Target, a DUF465 domain-containing protein from Sphingomonadales: MSEHGQDLHSLFPQATDRLHDLKLNDAHFRTLADRYHALLGEITPIEDGTAPASDERLEDLKKQRLALLDQIGTLIAAEPA

Starting design, an antibody Fv: VH: QVQLQQSDAELVKPGASVKISCKASGYMFIVSNIHWAKQKPEQGLEWIGYILPFAGIVKYNEKFKGKATLTADKSSSTAYMQLNSLTSEDSAVYFCKRDGMRHWGQGTTLTVSS VL: DIQMTQSPASLSVSVGETVTITCRASENIDKYVAWYQQKQGKSPQLLVYAISRLADGVPSRFSGSGSGTQYSLKINSLQSEDFGSYYCQHNDGGTITFGGGTRLEIK

Structure prediction before any mutation:
């Protein structure tokens, strides 16, 4: 199932190597990424029209997704130790 | 409340280009895809493509590659579709819609006339 | 890549009749089917999603059904406000395909 271009590699196309490094070496990143992907699994069916949701609930889920993207973006921009 | 407000109808000559706008309000513009569709009189709807404004990611229906160019301006919460090398076959109503199922713009009529 | 073949292309019917509109997908599309109603000069309005779930405010005389490659929209006891065009739609992870449409006219 396509994720509407919302997968992390699509959103951060110039950070492929950094994302791989974070996935291997940063437990906090893995926690955030897992939560992000869980939100995609909830949002994508609603946007595809296979799961019900009110506009209000869908907007709330998307706000949560953005909050995780902000945190992930901070880790991407931080220098590795 | 979600609203997608499209630019006014256009009357243009063959060979010209046009840029149709879709201004979004009532939601977080950068996190949802904006789709575009074409509807000719007496014909059905055709999907043109989408843009994800957060990263400028675009996906096109192959039929419209080279004809349509999708862009977005995050600061104005506006998506744009440019149509190039216009012919009478491009005369149609063009809709934007947000990803999901419910929210459509009101449509923009394009007339290409010599 | 998925094609949606909608039939009939048009129907002339009277108020009170029951109408069935069908869409055939070129391959199994599971639950990714929606139906829209469009009045002339207006944008499409969602009627049904996930095959059979009615959108908020849609009268119960509308129903959707189907599986695999065959999907239907049924309108029981047609009302005068139901005339217009109907489209099936498939959405595959952001890639949208519409059926060719059905124009429903007063007989």
């Amino acid at each position: 199932m396509s994720e509407h271009g919302q997968d992390l590699h699509s959103l951060f196309p110039q950070a492929t190597d950094r994302l791989h490094d974070l996935k291997l070496n940063d437990a906090h990143f893995r926690t955030l990424a897992d939560r992000y992907h869980a939100l995609l699994g909830e949002i994508t069916p609603i946007e595809d029209g296979t799961a019900p949701a009110s506009d209000e609930r869908l907007e709330d889920l998307k706000k949560q997704r953005l909050a995780l993207l902000d945190q992930i973006g901070t880790l991407i921009a931080a220098e590795p130790a | 409340q979600v609203q997608l407000q499209q630019s006014d109808a256009e009357l243009v000559k063959p060979g010209a280009s046009v840029k149709i706008s879709c201004k979004a309000s009532g939601y977080m513009f950068i996190v949802s895809n904006i789709h575009w569709a074409k509807q000719k009189p007496e014909q059905g709807l055709e999907w043109i493509g989408y843009i994800l404004p957060f990263a400028g990611i675009v996906k096109y229906n192959e039929k419209f590659k080279g004809k349509a160019t999708l862009t977005a301006d995050k600061s104005s919460s506006t998506a744009y579709m440019q149509l190039n090398s216009l012919t009478s076959e491009d005369s149609a109503v063009y809709f934007c819609k947000r990803d999901g199922m419910r929210h459509w713009g009101q449509g923009t009529t394009l007339t290409v006339s010599s | 890549d998925i094609q949606m073949t909608q039939s009939p292309a048009s129907l002339s019917v009277s108020v009170g009749e029951t109408v069935t509109i069908t869409c055939r997908a070129s391959e199994n599309i599971d639950k990714y089917v929606a139906w829209y109603q469009q009045k002339q000069g207006k944008s499409p309005q969602l009627l049904v999603y996930a095959i059979s779930r009615l959108a908020d405010g849609v009268p119960s005389r509308f129903s959707g059904s189907g599986s695999g490659t065959q999907y239907s929209l049924k309108i029981n006891s047609l009302q005068s406000e139901d005339f217009g065009s109907y489209y099936c739609q498939h959405n595959d992870g952001g890639t949208i395909t519409f059926g060719g449409g059905t124009r429903l006219e007063i007989k």

The site comprised the target's N-terminal segment, the acidic pair E47 and D48 with the loop from G49 to P52, and a helical face running from charged D55, E59 and K62 to nonpolar L66. Heavy-chain loops reached across all three, while light-chain residues gathered around D48, the loop and the N-terminus. Residues are numbered sequentially along each chain, not by an antibody scheme. Every structure and every effect on binding was a computational judgment of the modelled interface, not a measurement.

## Trial 1: light-chain G94R

Light-chain G94, in CDR-L3, hydrogen-bonded through its backbone to target H4. The model predicted that G94R weakened the interface. The variant could not be placed reliably, and the starting design remained the running best. Glycine permits backbone angles that arginine disfavors, so the loop may have lost the shape that presented this bond.

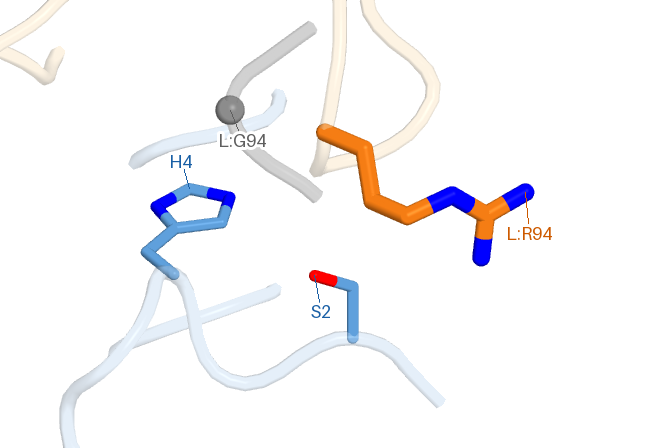
Light-chain G94R near target S2 and H4, with the old side chain in gray, the new one in orange and target residues in blue. These views use one predicted model apiece and draw its polar contacts as dashes; the description keeps to bonds found in a majority of the models.

## Trial 2: heavy-chain D99Y

Heavy-chain D99, in CDR-H3, hydrogen-bonded to target H4 and lay against E47 despite their shared negative charge. The predicted binding of the D99Y variant was weaker than that of the running best, and it was set aside. No dependable pose emerged. Relief from charge repulsion perhaps mattered less than disturbing the H4 bond or introducing a bulky ring.

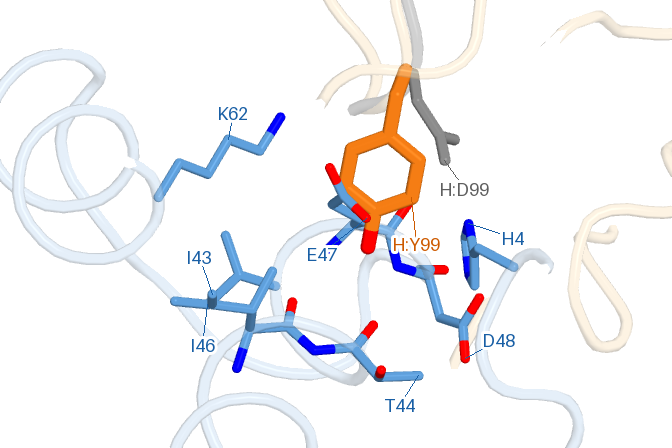
Heavy-chain D99Y overlaid on the earlier pose, near target H4, E47, D48 and K62.

## Trial 3: heavy-chain M101N

Heavy-chain M101, in CDR-H3, rested on target G49. Our model estimated that M101N left binding essentially unchanged, so methionine stayed. The shorter, polar asparagine only grazed D48 and G49, suggesting that the original packing contributed little.

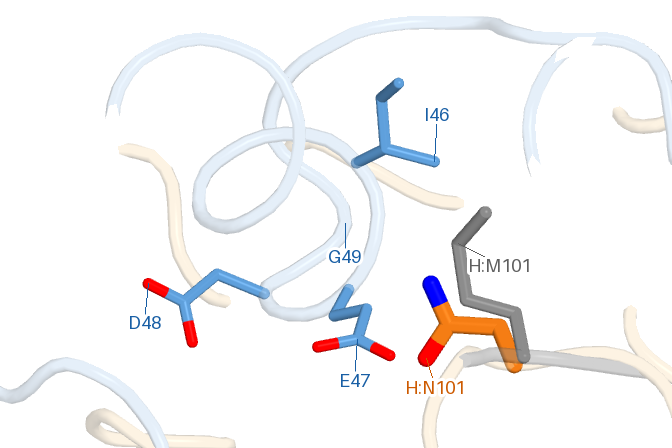
Heavy-chain M101N beside target I46, E47, D48 and G49.

## Trial 4: heavy-chain Y50Q

Heavy-chain Y50, in CDR-H2, made only glancing contact with target H4 and G5. Predicted binding after Y50Q was reduced, and the substitution was dropped. The model found no secure arrangement for the complex. Such faint contacts did not explain the loss, although the ring may have supported neighboring binder loops.

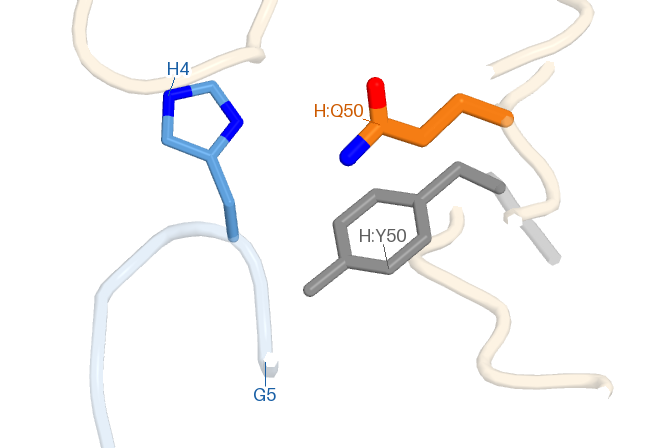
Heavy-chain Y50Q beside target H4 and G5.

## Trial 5: heavy-chain A55W + D99Y

Heavy-chain A55, in CDR-H2, sat against target L11, while heavy-chain D99 contacted H4 and E47. With A55W + D99Y in place, the running best was expected to remain the better binder, and neither substitution was kept. The variant's pose was uncertain. Because D99Y had already fared worse alone, the effect of tryptophan could not be judged.

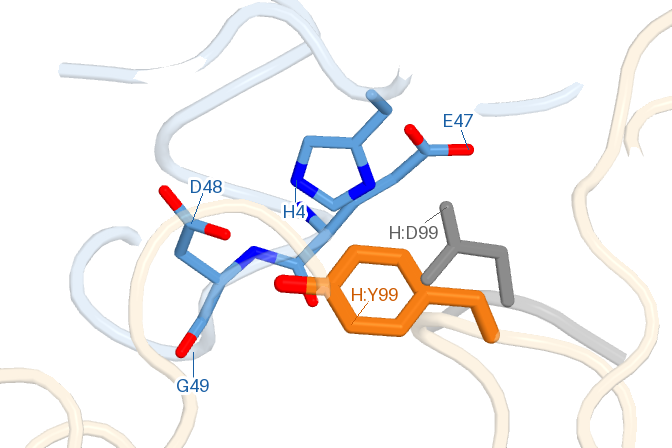
Heavy-chain D99Y superimposed on the earlier pose, with target H4, E47, D48 and G49.

## Trial 6: heavy-chain I57S

Heavy-chain I57, in CDR-H2, leaned on target S10. Under I57S, predicted affinity went down, so isoleucine was retained. No trustworthy contacts could be assigned. The small, polar serine probably offered too little surface to cover this part of the N-terminal segment.

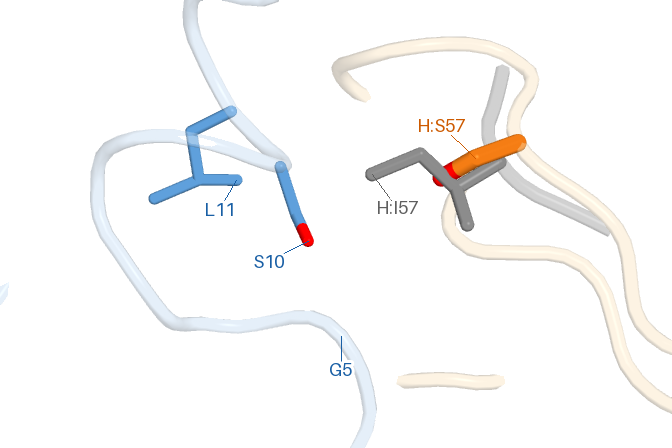
Heavy-chain I57S laid onto the earlier pose, near target G5, S10 and L11.

## Trial 7: light-chain A50H

Light-chain A50, in CDR-L2, shared a backbone-to-backbone hydrogen bond with target G49 and packed against T50. According to the model, A50H weakened the interface, and it was discarded. The complex had no well-defined pose. Backbone bonds require close approach, which alanine allowed and an imidazole ring may have obstructed.

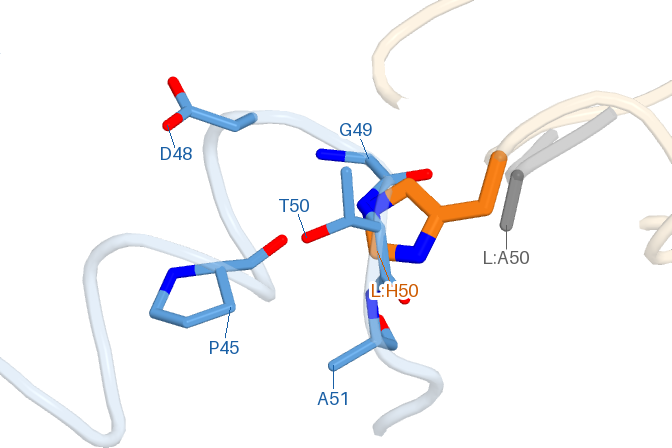
Heavy and light chains aside, light-chain A50H is overlaid on the earlier pose with target D48, G49, T50 and A51.

## Trial 8: heavy-chain G100Y

Heavy-chain G100, in CDR-H3, just brushed target E47. The G100Y variant was predicted to bind more weakly than the running best and was not adopted. Its placement was unreliable, leaving the cause open. Tyrosine's long, rigid side chain may have fitted this spot poorly.

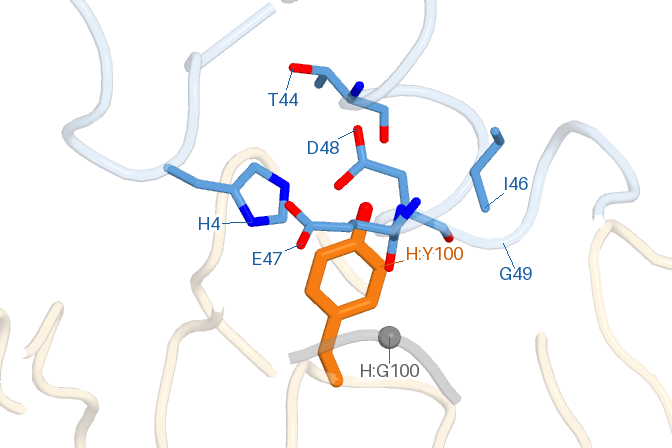
Heavy-chain G100Y superimposed on the earlier pose, near target H4, I46, E47 and D48.

## Trial 9: light-chain N91L

Light-chain N91, in CDR-L3, hydrogen-bonded to the backbone of target E47 and lay against D48. Our model estimated that N91L diminished binding, so asparagine remained. No convincing complex was obtained. Leucine is similar in size but cannot hydrogen-bond through its side chain, and it probably suited these acidic surroundings less well.

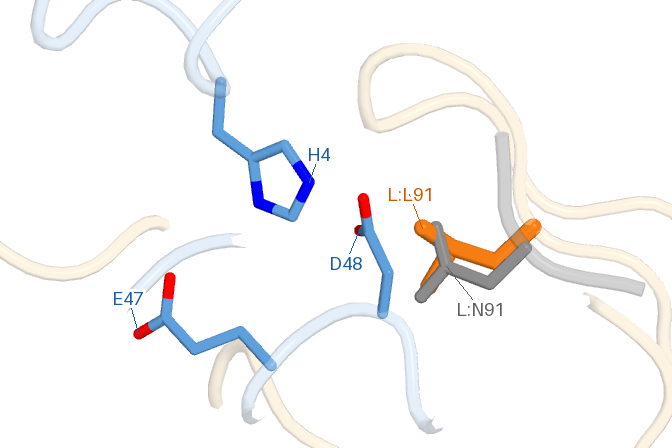
Light-chain N91L with target H4, E47 and D48.

## Trial 10: light-chain G93K

The backbone of light-chain G93, in CDR-L3, hydrogen-bonded to target S2 and D48. Computed binding after G93K was reduced, and the substitution was rejected. The model did not settle on a pose. Although lysine could in principle pair with D48, this result and that of G94R suggested that the loop depended on glycine's compactness or conformational freedom.

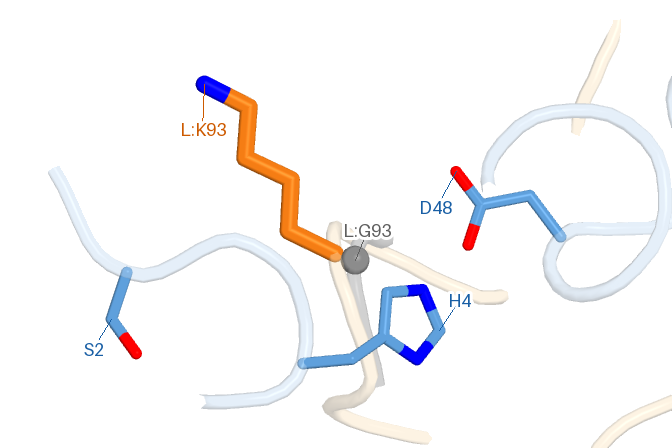
Light-chain G93K with target S2, H4 and D48.

## Trial 11: heavy-chain G100R

G100R replaced the heavy-chain glycine that lightly touched target E47. The running best was predicted to outperform this variant and was kept. With no reliable pose, there was no evidence of a salt bridge. Opposite charge alone was apparently insufficient, possibly because arginine was too long to be accommodated.

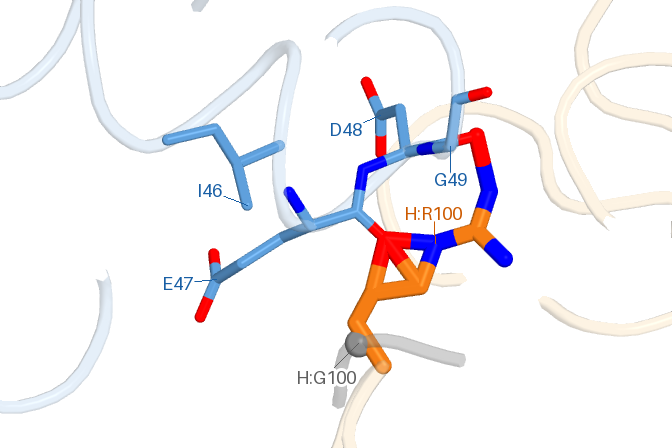
Heavy-chain G100R near target I46, E47, D48 and G49.

## Trial 12: heavy-chain F54D

Heavy-chain F54, in CDR-H2, packed against target L11. Under F54D, modelled affinity fell, and the substitution went no further. The variant's position on the target was unresolved. Aspartate removed an aromatic surface and put a charge beside a leucine-rich patch, where shedding its bound water would probably be costly.

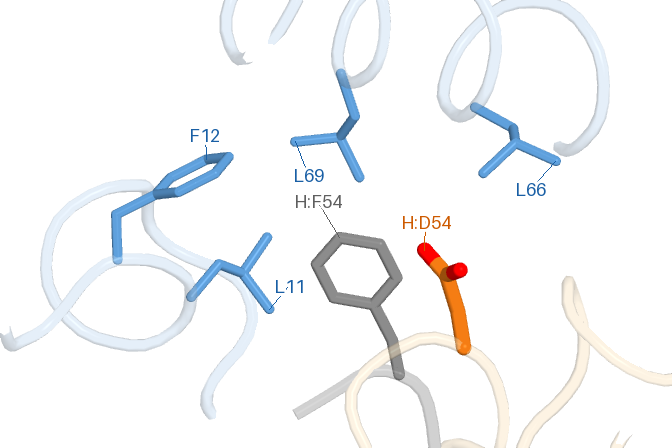
Heavy-chain F54D among target L11, F12, L66 and L69.

## Trial 13: heavy-chain I30L + A55D

Heavy-chain I30, in CDR-H1, skimmed target L66, and heavy-chain A55 rested on L11. The model indicated that I30L + A55D weakened the interface, so both were abandoned. No credible pose was available. A charge beside L11 seemed a likelier cause than an exchange of leucine for isoleucine, but neither substitution was tested alone.

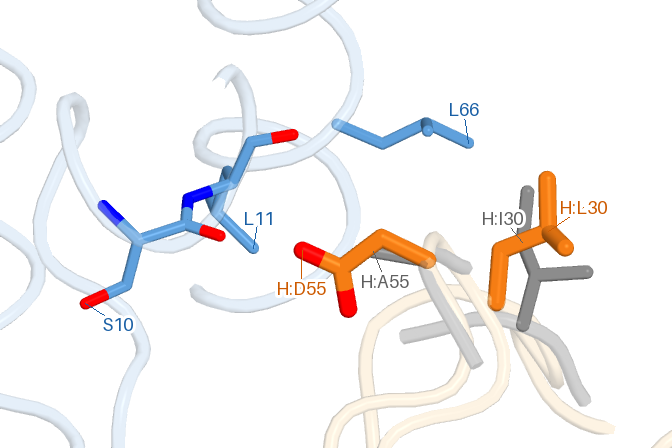
Heavy-chain I30L + A55D with target S10, L11 and L66.

## Trial 14: light-chain Y32H

Light-chain Y32, in CDR-L1, lay against target M1, D48 and T50. The predicted binding of the Y32H variant was far stronger than that of the running best, which it replaced. Histidine kept the packing on D48 and T50 but no longer contacted M1, while heavy-chain Y50 now packed against H4. A smaller polar ring may have suited D48 and let the target's N-terminus settle differently, although these modest contact changes did not fully explain so large a gain.

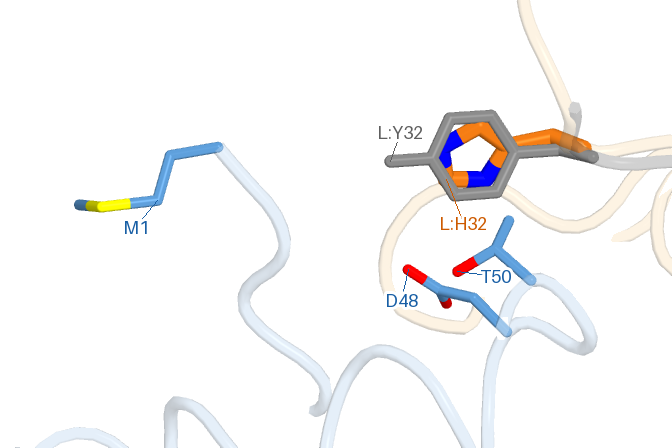
Light-chain Y32H with target M1, D48 and T50.

## Trial 15: heavy-chain F54Y

In the running best, which now carried light-chain Y32H, heavy-chain F54 touched target L11 and L69. Our model estimated that F54Y boosted binding, and it was carried forward. Tyrosine packed against L66 and L69, trading the L11 contact for more of the helix. Unlike aspartate, it preserved the aromatic ring, which probably suited these leucines. No hydrogen bond to the target was identified for the added hydroxyl.

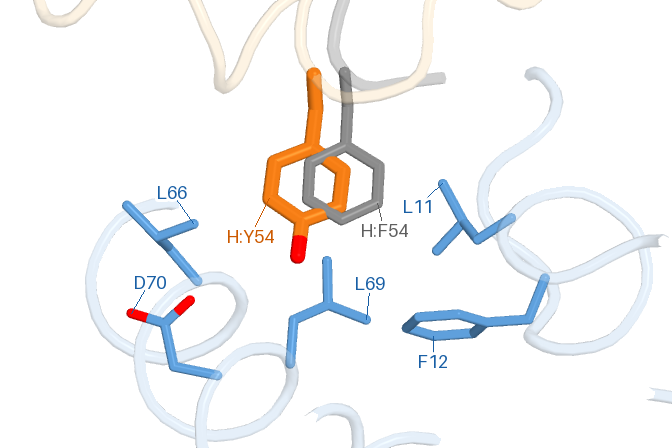
Heavy-chain F54Y among target L11, F12, L66, L69 and D70.

## Trial 16: heavy-chain L52I + G100H

Heavy-chain L52, in CDR-H2, packed against target Q6, while heavy-chain G100 still made only marginal contact with E47. Predicted binding after L52I + G100H was improved, and this variant became the running best. I52 lay against G5 and L11, and H100 hydrogen-bonded to D55 and packed on L58.

Elsewhere, heavy-chain N33 gained a hydrogen bond to target Q6, heavy-chain I57 reached P13, and heavy-chain R98 formed a salt bridge with E59. Hydrogen bonds from the heavy-chain M28 backbone to E59 and from heavy-chain H103 to D55 were lost. Histidine, shorter than tyrosine or arginine, may have fitted where they had not. However, those variants were made in the starting design, and the present gain could not be assigned to either substitution alone.

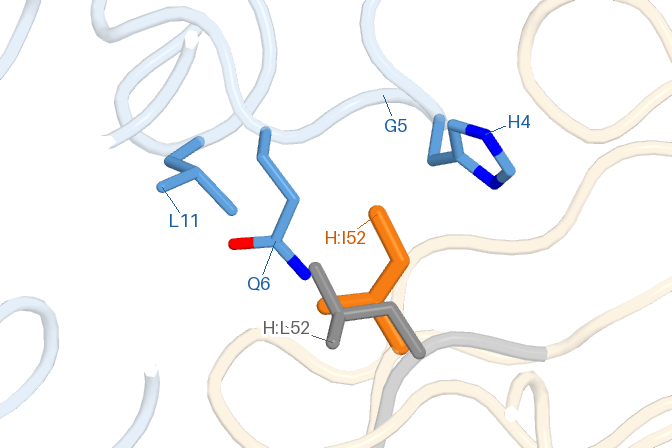
Heavy-chain L52I with target H4, G5, Q6 and L11.

## The final design and its interface

The best design overall combined light-chain Y32H with heavy-chain L52I + F54Y + G100H. It was predicted to bind far better than the starting design, with a confidently modelled interface.

Final sequence: VH: QVQLQQSDAELVKPGASVKISCKASGYMFIVSNIHWAKQKPEQGLEWIGYIIPYAGIVKYNEKFKGKATLTADKSSSTAYMQLNSLTSEDSAVYFCKRDHMRHWGQGTTLTVSS VL: DIQMTQSPASLSVSVGETVTITCRASENIDKHVAWYQQKQGKSPQLLVYAISRLADGVPSRFSGSGSGTQYSLKINSLQSEDFGSYYCQHNDGGTITFGGGTRLEIK

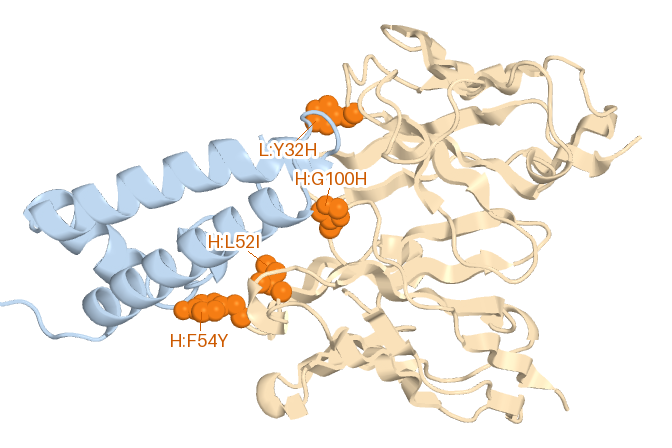
The whole final complex, with the target in pale blue, the binder in pale orange and side chains differing from the start as orange spheres.

Against the target's leucines, the predictions favored nonpolar or aromatic side chains: heavy-chain I30, V31 and especially Y54 at L66, with Y54 also covering L69, and heavy-chain I52 at L11. Nearby, they favored retaining heavy-chain Y50 against H4 and I57 against P13. The charged part of the helix was met by polar partners, with heavy-chain S32 bonding to K62, R98 to E59, and H100 and R102 to D55.

Around target H4 and the stretch from E47 to T50, the predictions favored compact residues and hydrogen bonding. Light-chain H32 gave the clearest gain, while light-chain A50, G93 and G94 supplied close backbone bonds. Heavy-chain D99 and light-chain N91 were preferred to the replacements tried, although N91's original bond was absent from the final model. Heavy-chain 101 tolerated asparagine.

The predictions argued against bulk at those small light-chain positions, aspartate facing the leucine patch, and tyrosine or arginine at heavy-chain 100. They favored fit over simply adding positive charge to meet an acidic surface.